A nanobody against a DUF11 domain-containing protein from Clostridioides difficile

An isoleucine on a loop of this Clostridioides difficile DUF11 domain-containing protein offers a hydrophobic foothold among polar neighbours. Nearby lies a strand whose backbone is available for pairing with a binder, here a nanobody of 118 residues.

The target sequence is: VSQTAIGTIINTATVSSTTPDPNPDNNTSTSEIDISSSADISVVKRSNQIVVVPGDVLDYTIEVRNAGPSTAQNVTLTDNIPASILSPEYSIDNGVTFQPWNGSLSIGTLDAGEIRNIIIRGIVSQTAIGTIINTATVSSTTPDPNPDNNTSTSEIDISSSADISVIKLA

The starting nanobody is: QVQLQESGGGLVQPGGSLRLSCIASGRTSSINITGWFRQVPGKERTFVSGINFGENELYYVNSVKGRFTISRDRAKNTVYLQMNSLKPEDTAVYYCAANDFADGKRYWGQGTQVTVSS

Structure prediction before any mutation:
Amino acid sequence: VSQTAIGTIINTATVSSTTPDPNPDNNTSTSEIDISSSADISVVKRSNQIVVVPGDVLDYTIEVRNAGPSTAQNVTLTDNIPASILSPEYSIDNGVTFQPWNGSLSIGTLDAGEIRNIIIRGIVSQTAIGTIINTATVSSTTPDPNPDNNTSTSEIDISSSADISVIKLA
Amino acid sequence: QVQLQESGGGLVQPGGSLRLSCIASGRTSSINITGWFRQVPGKERTFVSGINFGENELYYVNSVKGRFTISRDRAKNTVYLQMNSLKPEDTAVYYCAANDFADGKRYWGQGTQVTVSS
Repeated sequence: VSQTAIGTIINTATVSSTTPDPNPDNNTSTSEIDISSSADISVVKRSNQIVVVPGDVLDYTIEVRNAGPSTAQNVTLTDNIPASILSPEYSIDNGVTFQPWNGSLSIGTLDAGEIRNIIIRGIVSQTAIGTIINTATVSSTTPDPNPDNNTSTSEIDISSSADISVIKLA
Repeated sequence: QVQLQESGGGLVQPGGSLRLSCIASGRTSSINITGWFRQVPGKERTFVSGINFGENELYYVNSVKGRFTISRDRAKNTVYLQMNSLKPEDTAVYYCAANDFADGKRYWGQGTQVTVSS
């Protein structure tokens, strides 16, 4: 079934949470000490393509980062790929191998300062028009006091003609 | 919070040149100025030229290729469009566009008028 969005797809975020085990030295006080355990998970979604035509392969690069100070547990990347992008696939090895994308990827544990890179690609539908809007969301079971940076959106225009030239520079 | 300001438009004779500038201000750390569009009254805004985030791909609609050159000065948060060999068909309001990766919004400038007439 062909589903053409009129340039816009609304994303749905999914959150899961598990906190690292607190220090057992003191039953209630141990829990209070671990309240300060937190991570700062962020995601940046980019594409080097600023305009595409139907039939193009569209690539997104997604960078997931934990600024710390604590290790982030159970980090999950969610991306509800718009219907205008067909046969979505992802890579975790810089494009060497790809697997089908089904909406989410368990990244696992992300230490303070660590970065994970994911590529998502797909084929622009022959019926796509307007603008492709795609949002990636990252979550973790480790508390994150800075939730504003856990989503990232890319907008890419669809051209209805093949009269655009690309000049590649070294 | 993000504002785009175009400048450099004006009245010019056929064959003349203009240089457009698009400057981003405000919270710009996640802003990617993608390029230029133009609009003739009564018609849709259409793509003219673009530059990707990595600055290694330049995009042109074929009607301006070879006459227009896009460039970016990342230190100044500015994208330029050098327009040479201007034709009456280039007459339009020129808008710059940017995407903000943090809030998911597309931003537009207010536009700068380019008029090519004898």

All structures and binding changes described here are computed, not measured at the bench. Numbering runs sequentially along each chain and follows no antibody scheme.

The isoleucine is target Ile50, contacted at the start by binder Thr34, Asn52 and Tyr59. Binder Asn56, Leu58, Tyr60 and Asn62 pair backbone to backbone with target Leu169, Ile167, Ser165 and Asp163, respectively. Each candidate is compared with the parent, the best design so far, and its edits carry forward only if it becomes the new parent.

The first candidate has arginine in place of Gly104, a CDR3 residue that grazes target Thr153 and Glu155. With this edit, predicted binding goes down. The complex has no reliable predicted arrangement, so new contacts cannot be assigned. The loop may need glycine's small size or flexibility.

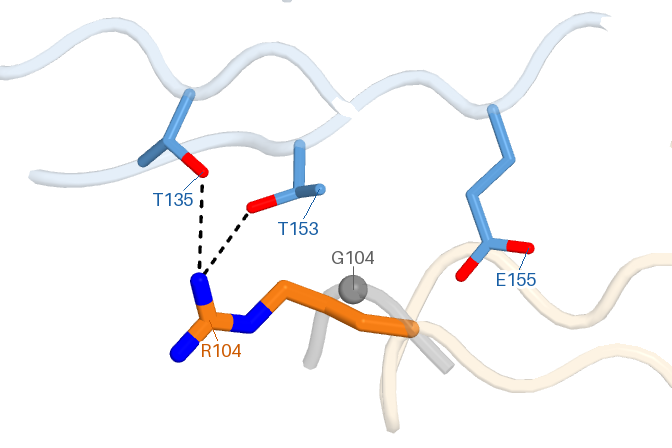
Arginine in place of binder Gly104, with the old residue gray, the new side chain orange and target Thr135, Thr153 and Glu155 blue. The close-ups each come from a single predicted structure, whose polar contacts are dashed; the text follows the consensus of the predictions, so the two can differ.

Also in CDR3, asparagine is tried in place of Asp100, which has no lasting contact with the target. The prediction: essentially no change in binding. Asparagine finds no partner either, suggesting that this charge matters little, and the parent is retained.

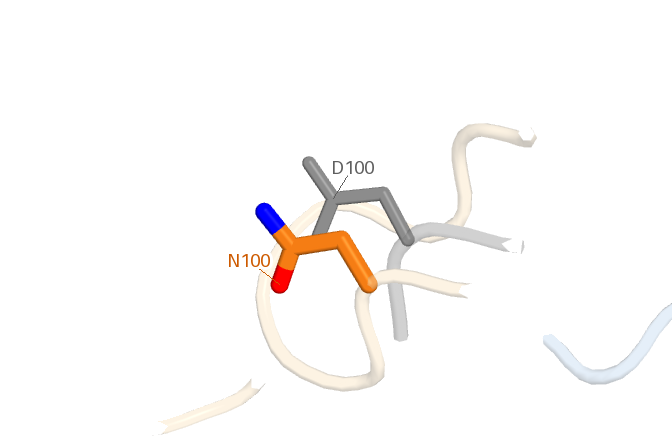
Asparagine in place of binder Asp100, with no target residue near enough to draw.

In CDR2, leucine goes in place of Asn52, which rests against target Asn48 and Ile50. The expectation is that this edit weakens binding. No dependable binding geometry emerges, though an amide plausibly suits target Asn48 better than a hydrocarbon does.

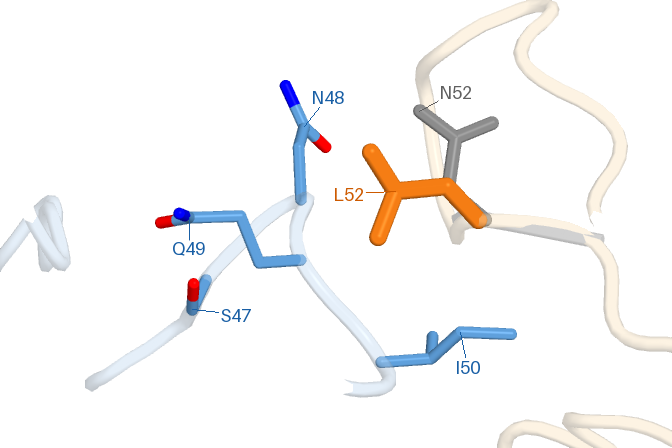
Leucine in place of binder Asn52, overlaid on the parent's pose beside target Ser47, Asn48, Gln49 and Ile50.

The next candidate combines aspartate in place of Glu57 in CDR2 with asparagine in place of Phe101 in CDR3. The old residues lie against target Val166 and Arg46, respectively. Predicted affinity goes up sharply, and this candidate becomes the parent. Asp57 keeps the Val166 contact and forms a salt bridge with target Lys168, while Asn101 stays against Arg46 and adds a backbone hydrogen bond to it.

The nanobody also shifts. Its Ile33 and Phe37 take over from Thr34 and Tyr59 in packing against target Ile50, its Arg45 forms a salt bridge with target Asp157, and its Asn52 leaves target Asn48. The shorter side chains may permit a better seating, but neither edit can be credited alone.

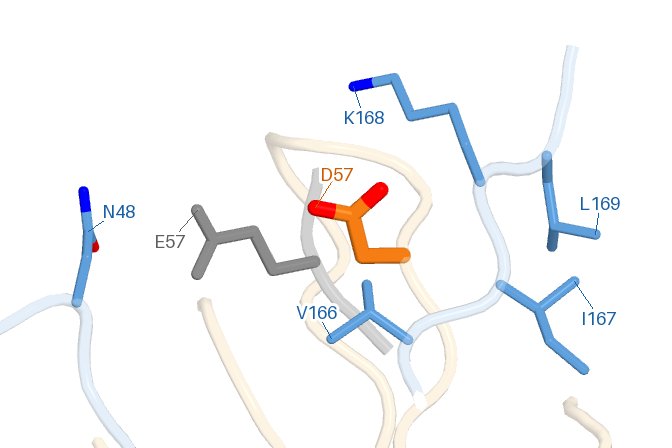
Aspartate in place of binder Glu57, with target Asn48, Val166, Ile167, Lys168 and Leu169.

Tyrosine is then put in place of binder Asn101, the partner of target Arg46. This variant's modelled affinity probably sinks far below the parent's. Tyrosine only brushes target Ser152 and Thr153, and the recently gained contacts of binder Ile33, Phe37 and Arg45 disappear. A large ring here, like the original phenylalanine, may be incompatible with the shifted seating.

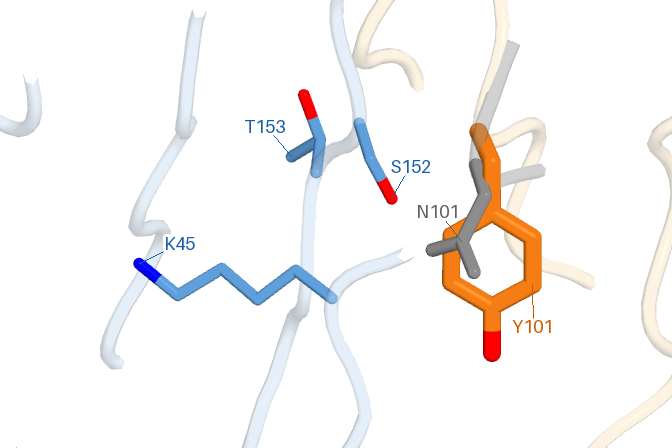
Tyrosine in place of binder Asn101, with the parent overlaid on the new pose near target Lys45, Ser152 and Thr153.

Another candidate has isoleucine in place of both Asn32 in CDR1 and Gly50 in CDR2. Asn32 hydrogen-bonds to target Asn48, whereas Gly50 makes no persistent target contact. Taken together, the edits appear to disfavor predicted binding strongly. The binder cannot be placed with confidence. A lost hydrogen bond, crowding at the glycine, or both could be responsible.

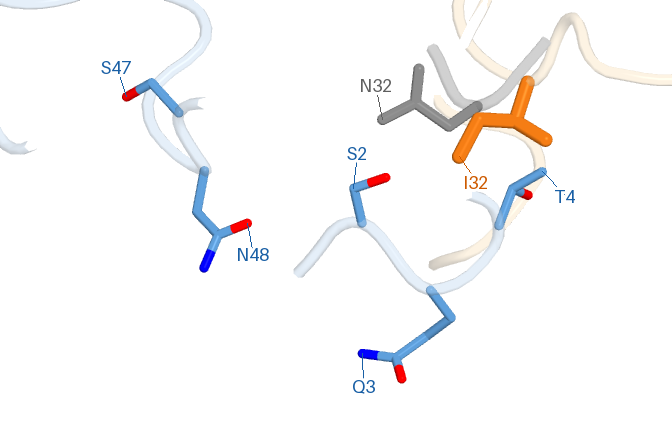
Isoleucine in place of binder Asn32, with target Ser2, Gln3, Thr4, Ser47 and Asn48.

In CDR1, phenylalanine goes in place of Ile33, which leans on target Ile50. If this edit is made, computed binding drops steeply. No trustworthy arrangement results, and the rigid ring may simply be too bulky to fit beside the target loop.

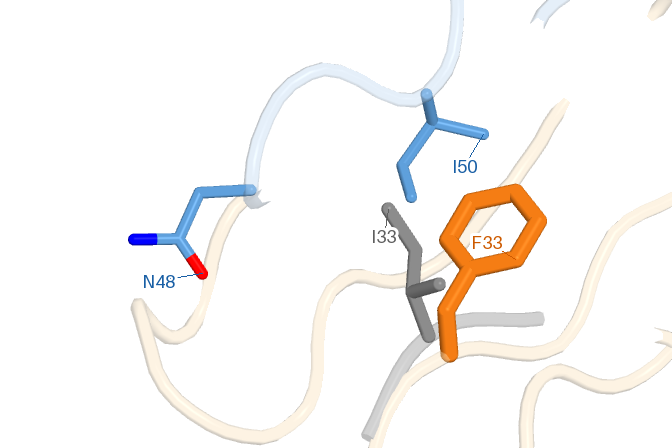
Phenylalanine in place of binder Ile33, with target Asn48 and Ile50.

Next comes leucine in place of binder Asp57, which touches target Val166 and pairs with the charge of target Lys168. The computed result: a much worse binder. Leucine lies against Lys168 but cannot form the salt bridge. Binder Thr34 returns to target Ile50 and binder Asn62 gains hydrogen bonds, while the contacts of binder Ile33, Phe37 and Arg45 are lost. A short acidic side chain seems to help hold the parent's seating.

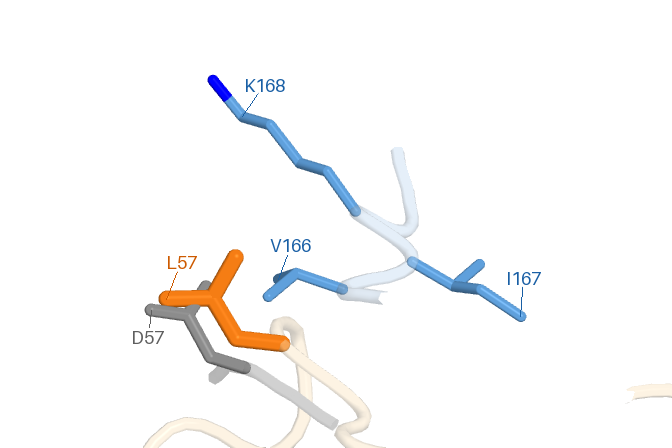
Leucine in place of binder Asp57, with the parent overlaid on the new pose near target Val166, Ile167 and Lys168.

Leucine is also tried in place of Tyr59, a CDR2 residue covering target Ile164 and Val166. This edit is expected to weaken binding greatly. Leucine keeps Val166 but trades Ile164 for target Ile50. Despite some new contacts elsewhere, binder Ile33, Phe37 and Arg45 again lose their partners. The broad ring probably spans the strand's hydrophobic face better.

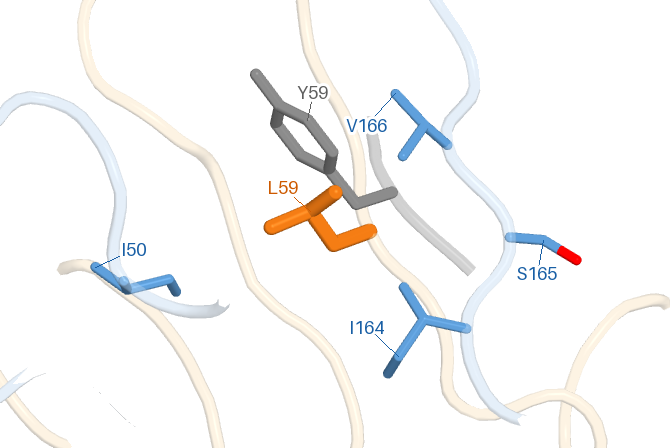
Leucine in place of binder Tyr59, with target Ile50, Ile164, Ser165 and Val166.

In CDR3, glutamine goes in place of Asp103, which only skims target Val44 and Ser152. Predicted affinity goes down sharply. Glutamine has no stable target contact, and the same contacts of binder Ile33, Phe37 and Arg45 vanish. Its local contacts do not explain so large a loss; an effect on loop shape is possible.

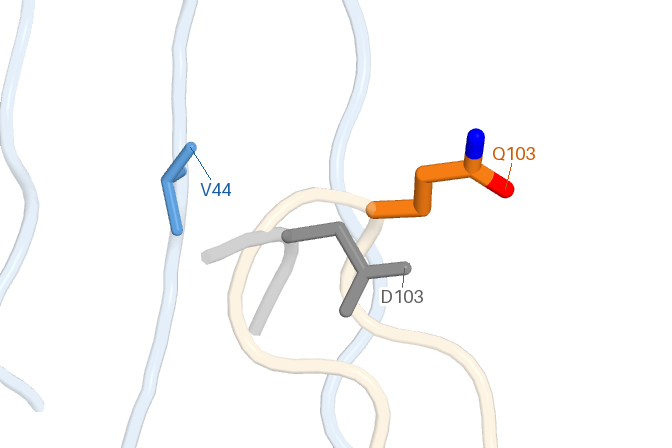
Glutamine in place of binder Asp103, with target Val44.

In CDR1, valine goes in place of Thr34, now only lightly in touch with target Ile50. This variant's modelled affinity probably rises above the parent's, and it becomes the new parent. Valine's contact is just as light, but binder Asn52 gains a hydrogen bond to target Asn48, while binder Arg106 loses its salt bridge to target Asp157. Exchanging a hydroxyl for a methyl may help indirectly, through packing within the nanobody.

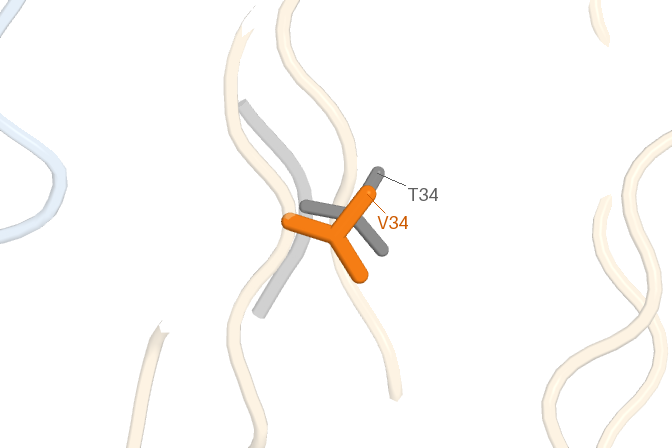
Valine in place of binder Thr34, with no target residue near enough to draw.

Tryptophan is then put in place of Glu55, a CDR2 residue that hydrogen-bonds to target Asn48 and, through its backbone, to target Lys168. Taken on its own, the edit appears to disfavor predicted binding. The backbone bond survives, and both tryptophan and binder Ile33 rest against Asn48, but that residue loses its hydrogen bonds with binder positions 52 and 55. Packing seems a poor substitute for polar partners here.

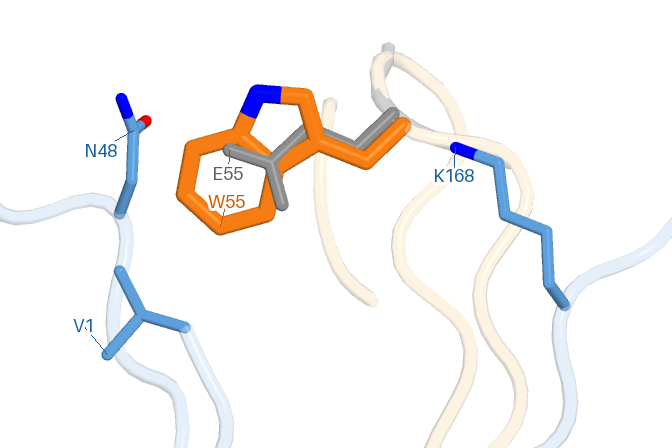
Tryptophan in place of binder Glu55, with target Val1, Asn48 and Lys168.

Another candidate joins leucine in place of binder Asn52 with arginine in place of binder Asn101. The old residues hydrogen-bond to target Asn48 and Arg46, respectively. If both edits are made, computed binding falls a long way. Leucine loses touch with the target, while arginine keeps the Arg46 contacts but brings like charges together. Hydrogen bonds from binder Glu55 to target Lys168 and binder Trp108 to target Glu155 also go. Either edit could contribute.

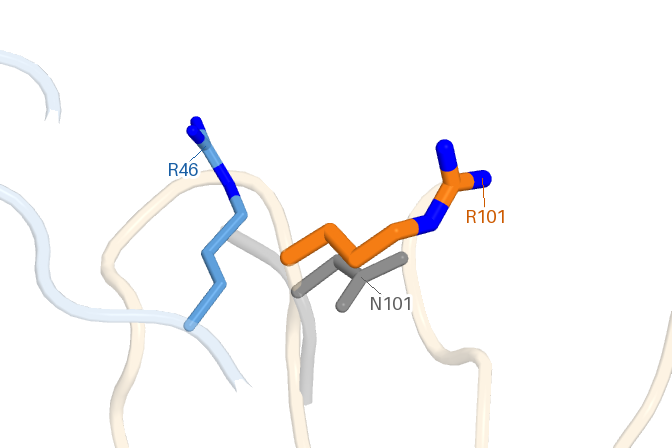
Arginine in place of binder Asn101, with target Arg46.

Isoleucine is tried in place of that same Asn101, which sits against target Arg46. The prediction: a far worse binder. The backbone hydrogen bond remains, but the packing against Arg46 is lost. A branched hydrocarbon apparently fits here less well than a small amide.

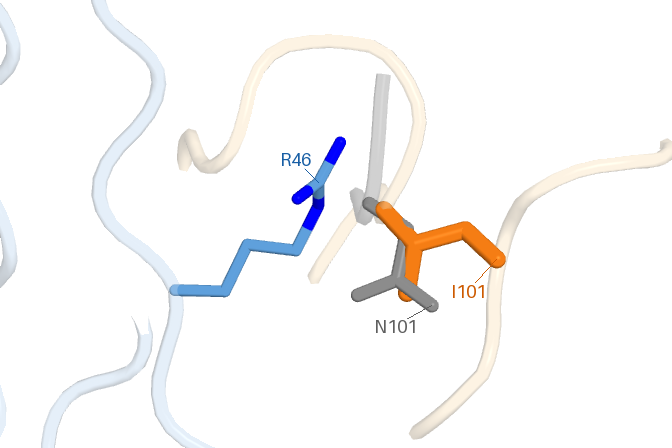
Isoleucine in place of binder Asn101, with target Arg46.

In CDR1, leucine goes in place of Ile33, which contacts target Ile50. The expectation is that this edit strengthens binding, and the candidate becomes the parent. Leucine reaches target Asn48 and Gln49 as well as Ile50. Branching farther from the backbone may let it follow the loop without the bulk of phenylalanine.

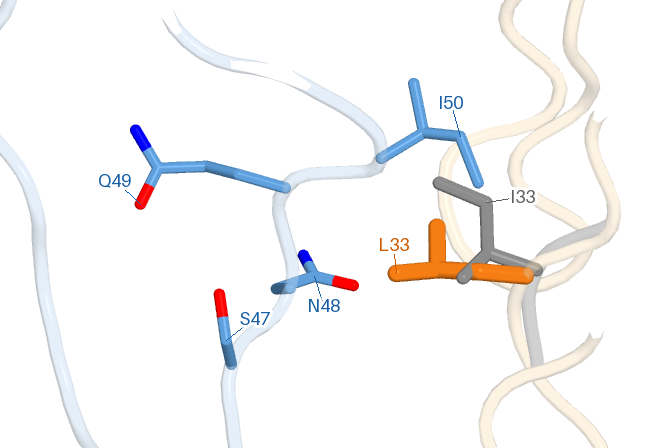
Leucine in place of binder Ile33, with target Ser47, Asn48, Gln49 and Ile50.

This candidate is the best overall. It carries Leu33, Val34, Asp57 and Asn101, has a confidently modelled interface, and is predicted to bind far better than the starting nanobody.

Its sequence is: QVQLQESGGGLVQPGGSLRLSCIASGRTSSINLVGWFRQVPGKERTFVSGINFGENDLYYVNSVKGRFTISRDRAKNTVYLQMNSLKPEDTAVYYCAANDNADGKRYWGQGTQVTVSS

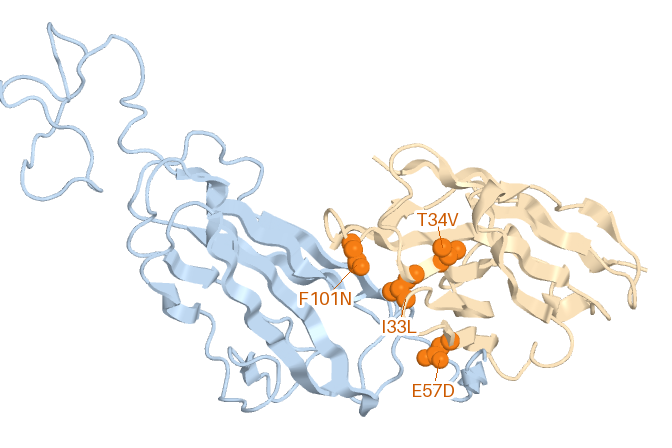
The whole final complex, with the target pale blue, the binder pale orange and the side chains that differ from the start as orange spheres.

The predictions favor a binder that pairs its backbone, from Asn56 to Asn62, with the target strand while enclosing the loop around target Ile50. Along the strand, they favor an aromatic residue at binder position 59 over target Ile164 and Val166, and a short acid at position 57 facing target Lys168. At the loop, they favor leucine at binder position 33 and valine at 34, with framework Phe37 and Phe47 against Ile50, and polar residues at binder positions 32, 52 and 55 around target Asn48. Binder Asn101 beside target Arg46, and binder Arg45 paired with target Glu155 and Asp157, complete the preferred seating.

In the binder, the predictions argue against a ring at position 33, bulky or hydrophobic residues at 101, leucine at 57 or 59, and hydrophobic replacements for the hydrogen-bonding partners of target Asn48. They also favor keeping binder Asp103 and Gly104, although both make only faint contact with the target.